Researcher: The target is the Transcription regulator PadR N-terminal domain-containing protein from Actinomycetes.

Target sequence: MRAAILKLLTDRPMHGYEMIQEINERSQQLWKPSPGSVYPTLQLLVDEGLLVATETEGSKKLFELTDQGRAAAAKIETAPWDAIAEGWKEEAPGAVSLRAAVGQLMGAVAQSAHAASAEQQQRIVDIVNNARREIYGVLGEAD

Starting nanobody sequence: QVQLVESGGGLVQPGRSLRLSCAASGYSIATFDMAWYRQAPGKQRELVASITDVGITTYADSVKGRFTISRDNGKNTVYLQMNSLKPEDTAVYYCNVEGLIYWGQGTQVTVSS

Predicted structure:
Amino acid sequence: MRAAILKLLTDRPMHGYEMIQEINERSQQLWKPSPGSVYPTLQLLVDEGLLVATETEGSKKLFELTDQGRAAAAKIETAPWDAIAEGWKEEAPGAVSLRAAVGQLMGAVAQSAHAASAEQQQRIVDIVNNARREIYGVLGEAD
Amino acid sequence: QVQLVESGGGLVQPGRSLRLSCAASGYSIATFDMAWYRQAPGKQRELVASITDVGITTYADSVKGRFTISRDNGKNTVYLQMNSLKPEDTAVYYCNVEGLIYWGQGTQVTVSS
Repeated sequence: MRAAILKLLTDRPMHGYEMIQEINERSQQLWKPSPGSVYPTLQLLVDEGLLVATETEGSKKLFELTDQGRAAAAKIETAPWDAIAEGWKEEAPGAVSLRAAVGQLMGAVAQSAHAASAEQQQRIVDIVNNARREIYGVLGEAD
Repeated sequence: QVQLVESGGGLVQPGRSLRLSCAASGYSIATFDMAWYRQAPGKQRELVASITDVGITTYADSVKGRFTISRDNGKNTVYLQMNSLKPEDTAVYYCNVEGLIYWGQGTQVTVSS
């Protein structure tokens, strides 16, 4: 997380939620760190003198590198999101298949809101609820 | 080829200990936050413990004082030491880079008398 934050802030100052979105985008949607990972690391980097935080109206903090922070960022040769994007995009076809399948399902569900009768919509709700139940059943199997 | 492989699970009696391992290959874990998760039958996957690239650890309340996460960047491996195991700890345990959408097969831990 430290390396990612330092590399992001070489481009511009950011809020913590912007860093989460940038990591997700730069990793091609493969990596989305949680606030619980990002914000404690931000505070540590501020305490170390590598970042400064400026409070904006609305209680959000804008973070930027100090001169020491820029020196630390320059030592990082590979951006962590590039390592993620290079390493996993080809090696996890199951996750890609699941994402694609959910996208197709969501498209069909969205179409039913505009094109299906009330009776058809109820049958589709039942299908989706049963699919959710069956997925949890699969996850509960031994092996 | 990039992999995270969990191991060290098994069937144990309550009060016993297990040590889980997560071996990474094809890339270095040294710059990433790593975490252990678990998924009990019929439940959603939950965070168990995390460790940052600088060694800051966090734990779920249900495991504090019993579980210890550690990392050995030289071996490219993350560990979960699980002491005083309870039946409620029965789950598939997964290791991952924190926030990565890809998951390994996990390792089964069953705590039963």

Modeller: Every structure and effect on binding here is computed by a predictive model, not measured.

Researcher: The first edit is I101T, numbering sequentially along each chain. In CDR3, Ile101 rests against the target's Leu30, and their backbones hydrogen-bond. Does predicted binding get worse or better?

Modeller: Worse, most likely, so the starting design remains the parent sequence. Threonine keeps those contacts and adds hydrogen bonds to the target backbone at Gln29 and Leu30, but the pose shifts. The added bonds may not make up for isoleucine's nonpolar fit.

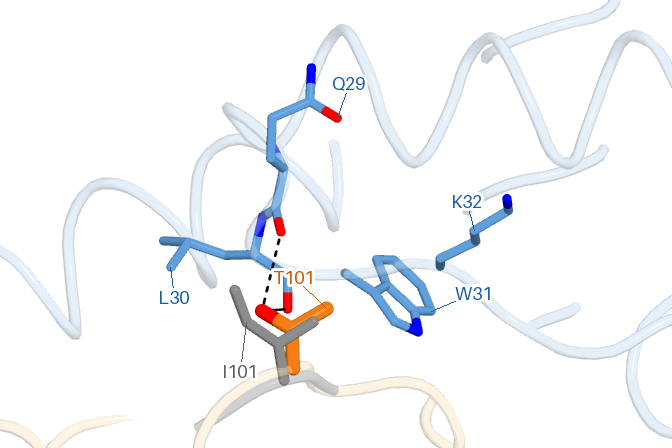
I101T near target Gln29 to Lys32, with the old binder laid onto the new pose, the old side chain gray, the new one orange and target residues blue. The close-ups each come from a single predicted structure, whose polar contacts are dashed; some don't hold up in repeat predictions, and the text doesn't count them.

Researcher: Ile56, in CDR2, only grazes the target's Leu44. Is I56W expected to let the binder engage more strongly?

Modeller: No, about as strongly in the prediction, so it isn't kept. Tryptophan does lie against Leu44. Binder Asp53 also meets target Arg2, and binder Tyr102 trades target Val96 for Arg99, apparently without net benefit.

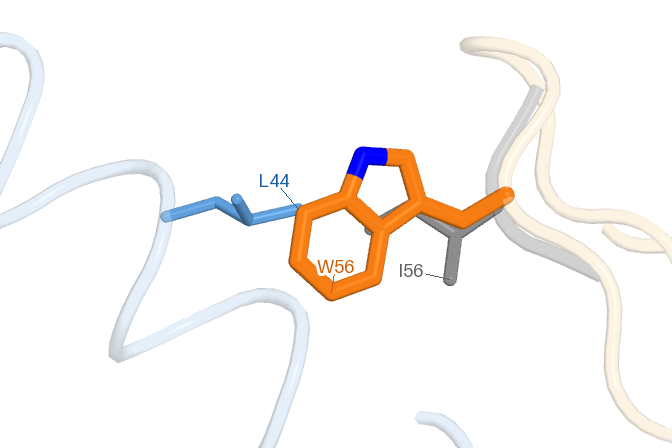
I56W beside target Leu44, with the old binder laid onto the new pose.

Researcher: Tyr102, in CDR3, touches the target's Leu30, Trp88, Ala92 and Val96. I only have budget for designs predicted to improve binding. Does Y102I qualify?

Modeller: It qualifies; predicted binding goes up, and Y102I enters the parent sequence. Isoleucine contacts target Leu30, Trp88 and Glu91, while binder Leu100 now reaches Leu30 too. The smaller branched side chain may let CDR3 settle more snugly into this hydrophobic patch.

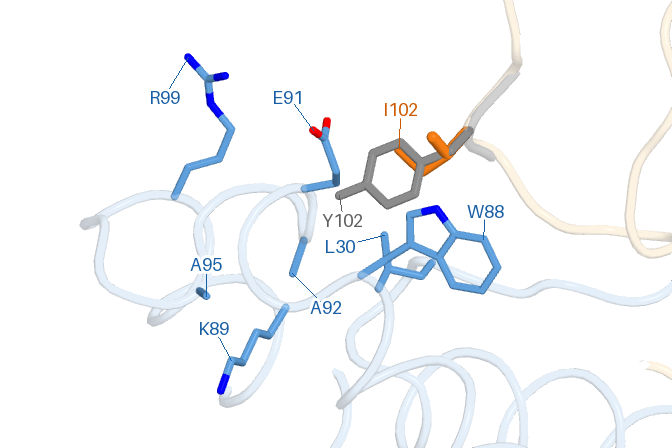
Y102I among target residues including Leu30, Trp88, Glu91 and Ala92.

Researcher: With Y102I in place, binder Ile56 sits against target Leu44. Does I56W now gain or lose predicted affinity?

Modeller: Neither; computed affinity is about the same, and isoleucine stays. Tryptophan touches the same leucine, and binder Asp53 again picks up target Arg2. Extra bulk here seems tolerated but unrewarded in either background.

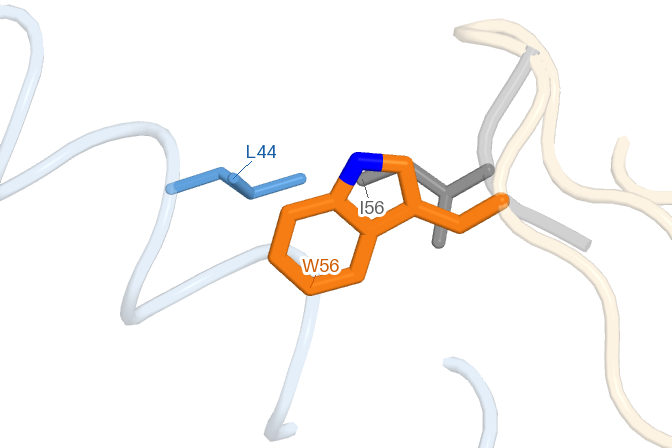
I56W next to target Leu44.

Researcher: Tyr27, in CDR1, leans on Trp88 in a target helix. Is modelled binding worse or better with Y27R?

Modeller: Far worse, most likely, so tyrosine stays. This design has no reliable predicted pose, so I can't assign contacts to the arginine. A flexible, charged side chain may be a poor substitute for an aromatic ring against that tryptophan.

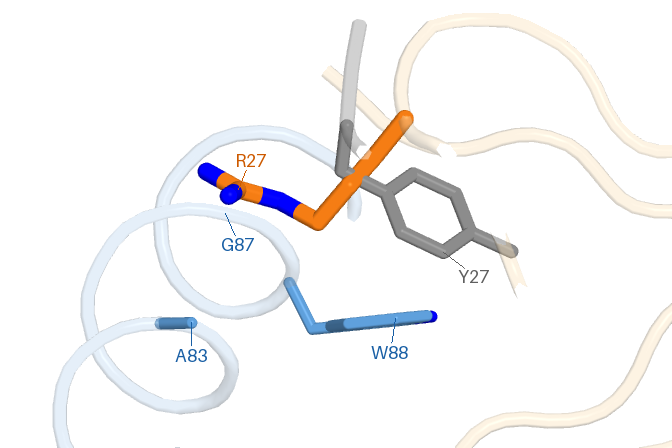
Y27R with target Ala83, Gly87 and Trp88.

Researcher: In CDR3, Glu98 hydrogen-bonds to target Ser34, both side chain and backbone, and touches target Ser37. Its own backbone bonds to target Trp31. Should E98P engage more strongly in the model?

Modeller: No, it is predicted to engage less strongly, and is dropped. The Trp31 bond survives and binder Val97 gains contact with that ring, but the serine contacts vanish, as does binder Asp33's bond to target Ser37. Proline's side chain cannot accept hydrogen bonds, which probably undoes this polar network.

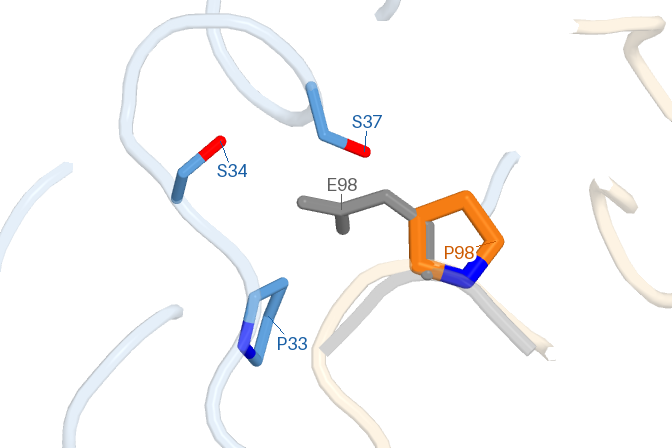
E98P near target Pro33, Ser34 and Ser37.

Researcher: Leu100, in CDR3, nestles among the target's Leu30, Ile84 and Trp88. Does L100F qualify as a predicted improvement?

Modeller: It doesn't; computed binding goes down, and leucine stays. Phenylalanine touches the same residues, so the contacts alone don't explain the loss. Its larger, flat ring may fit the space less well.

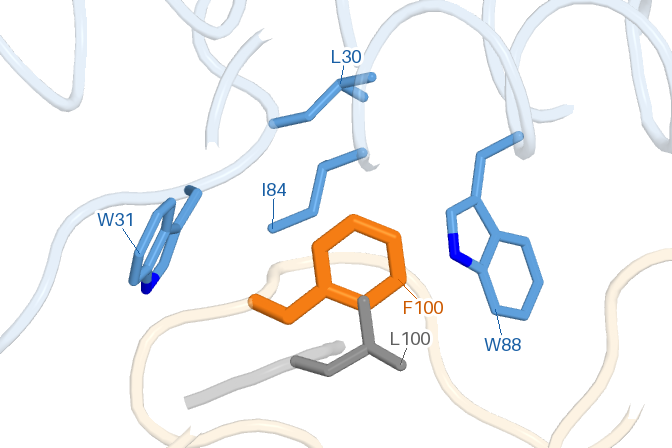
L100F among target Leu30, Trp31, Ile84 and Trp88.

Researcher: E98V again replaces the glutamate that meets target Trp31, Ser34 and Ser37. Does it gain or lose predicted affinity compared with the parent sequence?

Modeller: It loses a great deal of predicted affinity, so glutamate stays. Valine retains only the backbone bond to Trp31. Binder Asp33 again loses its bond to target Ser37, and binder Thr31 parts from target Ala3. Both replacements point to a need for glutamate's hydrogen bonds, though why valine fares so much worse is uncertain.

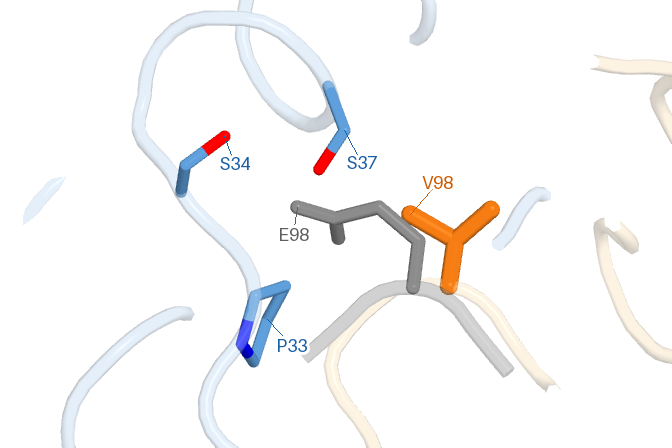
E98V near target Pro33, Ser34 and Ser37.

Researcher: Asp33, in CDR1, currently hydrogen-bonds to target Ser37 and the backbone of target Met1. Does D33N make predicted binding worse or better?

Modeller: Better, most likely, and D33N joins Y102I in the parent sequence. Asparagine keeps the Ser37 bond and gives up the Met1 bond. Binder Asp53 gains contact with target Arg2, and binder Ile101 with target Arg99. A neutral amide may suit this spot because the binder's acidic Glu98 already approaches the same serine.

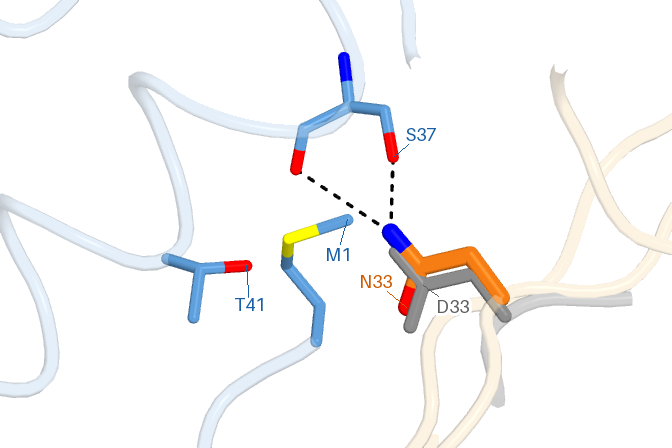
D33N with target Met1, Ser37 and Thr41.

Researcher: Binder Ile101 now touches target Arg99 as well as Leu30. Is I101L expected to strengthen engagement?

Modeller: No, modelled engagement is weaker, so isoleucine stays. Leucine preserves the backbone bond and packing with Leu30 but loses Arg99. Since the side chains are isomers, shape seems to matter beyond hydrophobicity alone.

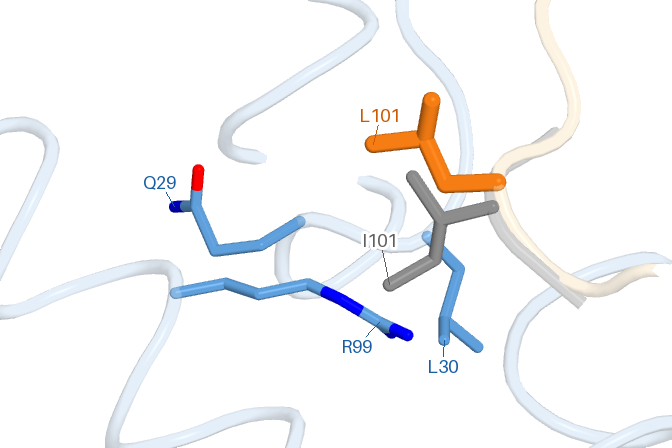
I101L beside target Gln29, Leu30 and Arg99.

Researcher: Asp53, in CDR2, hydrogen-bonds to the target backbone at Met1 and Arg2, and lies against that arginine. Would the predictions justify spending my budget on D53I?

Modeller: They wouldn't; predicted binding falls sharply, and aspartate stays. Isoleucine loses those contacts and touches target Leu44 instead. Farther away, binder Val2 moves from target Gly87 to Ala83, binder Gln3 meets target Glu91, and binder Tyr27 leaves target Trp88 to bond with the Thr78 backbone. The aspartate's bonds probably help hold the whole binder in register.

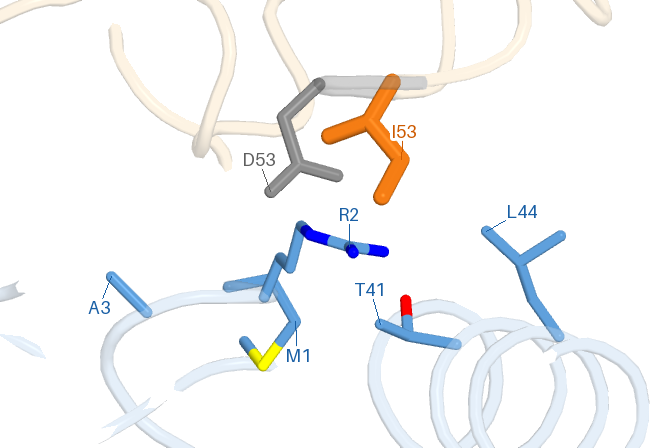
D53I with target Met1, Arg2, Ala3, Thr41 and Leu44.

Researcher: Binder Ile102 rests on target Leu30 and Trp88. Does I102L gain or lose computed affinity?

Modeller: It loses affinity in the prediction, leaving the parent sequence unchanged. Leucine has the same partners, so the contacts offer no explanation. Isoleucine's branching close to the backbone may simply fit better.

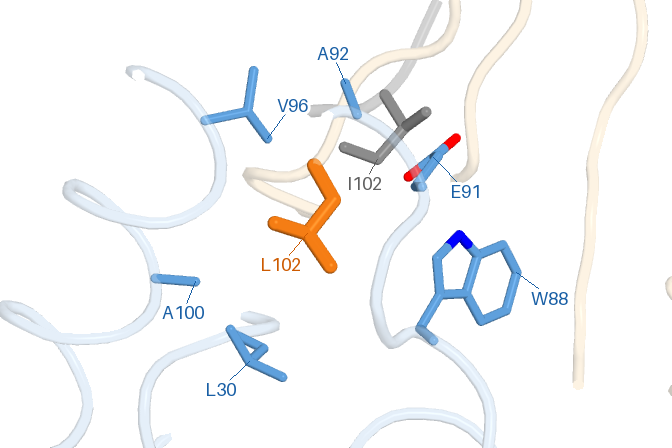
I102L among target residues including Leu30, Trp88 and Val96.

Researcher: Thr31, in CDR1, touches target Ala3 and shares a backbone hydrogen bond with target Met1. Is predicted binding worse or better with T31P?

Modeller: Better, most likely, so T31P is carried forward with D33N and Y102I. Proline keeps the Met1 bond and rests on target Pro80 instead of Ala3. Its ring restricts the backbone, which may steady CDR1 in a suitable shape while supplying a nonpolar contact.

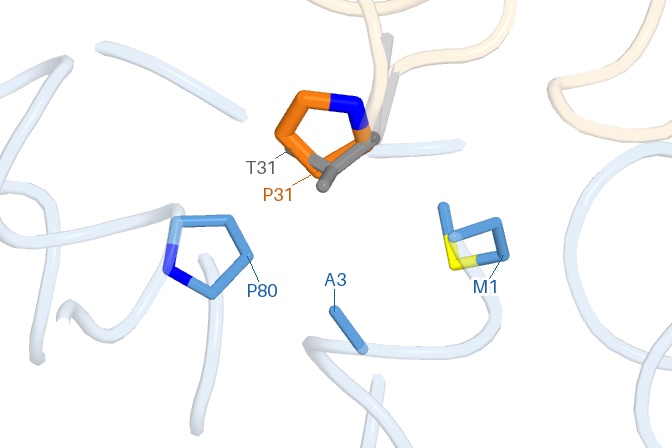
T31P near target Met1, Ala3 and Pro80.

Researcher: P31L replaces that proline, which meets target Met1 and Pro80. Will the modelled binder engage more strongly?

Modeller: No, less strongly by prediction, and proline stays. Leucine keeps both the backbone bond and the Pro80 contact. With the partners unchanged, I can only infer that proline's rigidity or compactness matters more than touching Pro80.

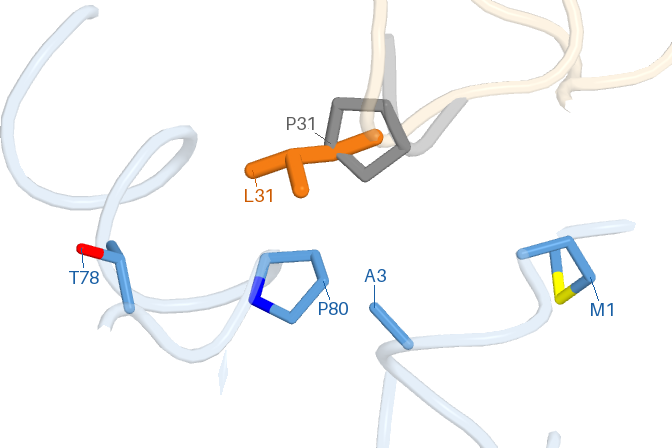
P31L near target Met1, Ala3, Thr78 and Pro80.

Researcher: Binder Tyr27 still lies against target Trp88. Does Y27D qualify for my budget on predicted binding?

Modeller: It doesn't; expected binding goes down, and the edit is dropped. Aspartate loses Trp88 and only brushes target Ala83. With substitutes of either charge faring poorly, the missing aromatic ring is a plausible common cause.

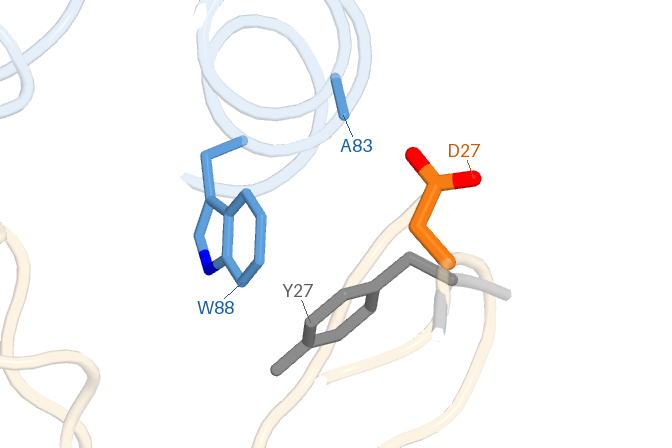
Y27D with target Ala83 and Trp88.

Researcher: I101Q changes the binder isoleucine that contacts target Leu30 and Arg99. Is affinity predicted to rise or fall?

Modeller: Predicted affinity falls, so the parent sequence stands. Glutamine holds the backbone bond and packing with Leu30, but no longer meets Arg99. A flexible polar chain probably cannot reproduce isoleucine's compact fit.

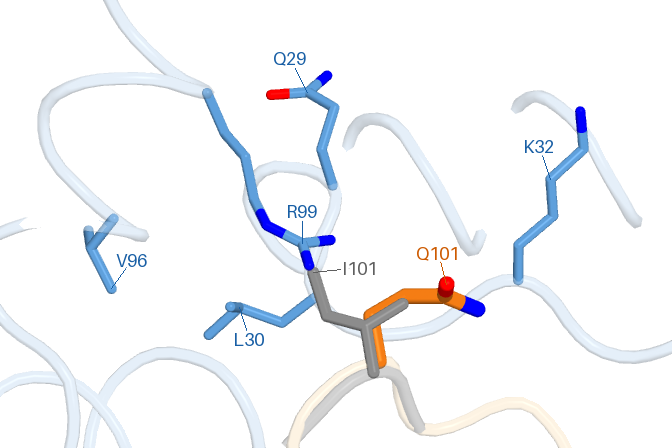
I101Q among target residues including Leu30, Lys32 and Arg99.

Researcher: And with I101F, at that same position against target Leu30 and Arg99, is modelled binding worse or better?

Modeller: Worse, most likely, and isoleucine stays. Phenylalanine retains the backbone bond and both partners, and even adds target Lys32, so lost contacts can't explain it. Taken with threonine, leucine and glutamine, this suggests a preference for isoleucine's particular nonpolar shape.

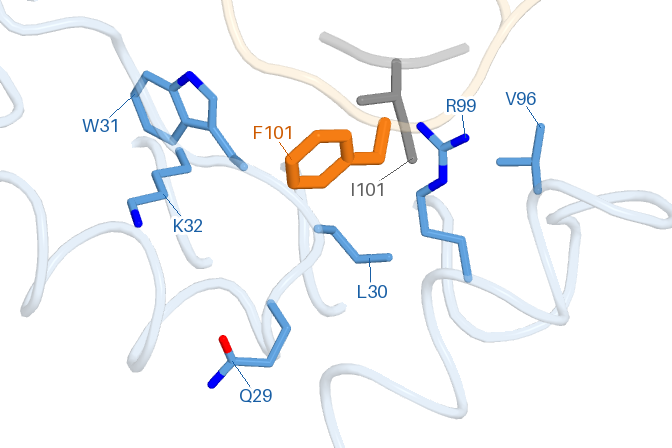
I101F among target residues including Leu30, Trp31, Lys32 and Arg99.

Researcher: Binder Asn33 hydrogen-bonds to target Ser37. Is N33M expected to give stronger engagement?

Modeller: No, predicted engagement weakens, so asparagine stays. Methionine touches Ser37 without the hydrogen bond. The serine's hydroxyl appears better served by a short polar partner.

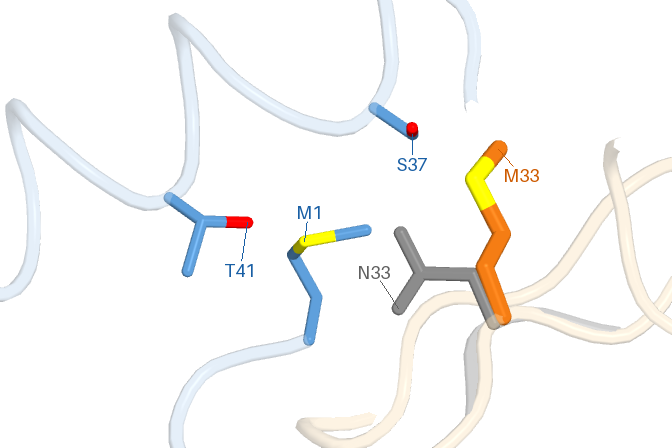
N33M with target Met1, Ser37 and Thr41.

Researcher: Which design comes out best overall?

Modeller: The one carrying T31P, D33N and Y102I. It is predicted to bind far better than the starting nanobody, and its interface is modelled with confidence.

Final sequence: QVQLVESGGGLVQPGRSLRLSCAASGYSIAPFNMAWYRQAPGKQRELVASITDVGITTYADSVKGRFTISRDNGKNTVYLQMNSLKPEDTAVYYCNVEGLIIWGQGTQVTVSS

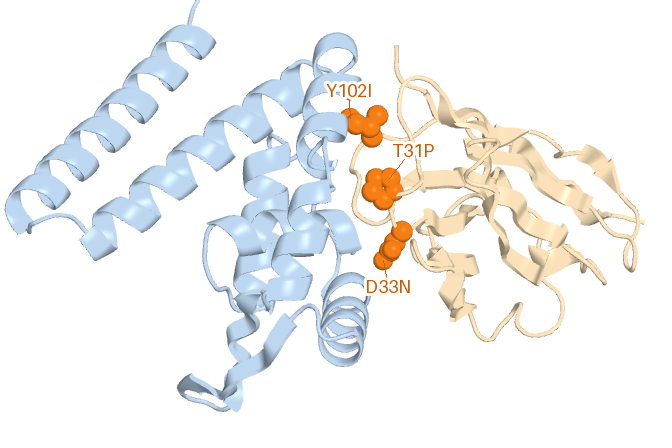
The whole final complex, with the target pale blue, the binder pale orange and the side chains from T31P, D33N and Y102I as orange spheres.

Researcher: What does this target want from a binder?

Modeller: The predictions favor closely fitted nonpolar side chains over the target's Leu30, Ile84 and Trp88: binder Leu100, Ile101 and Ile102, with aromatic Tyr27 against Trp88. Binder Val2 and Phe32 add packing, and binder Gly99 bonds to the backbone of target Lys32, though no edit tests those positions.

They also favor hydrogen-bonding partners for the target's polar groups: binder Glu98 for target Ser34 and Ser37, neutral binder Asn33 for that same Ser37, and binder Asp53 for the target backbone at Met1 and Arg2. At binder position 31, they prefer a compact, rigid proline beside target Pro80.

The predictions argue against nonpolar replacements at binder positions 33, 53 and 98, charge at 27, and aromatic rings at 100 to 102, while tryptophan at 56 brings no clear gain. At 101 and 102, even leucine is disfavored, so match the side chain's shape as well as its chemistry.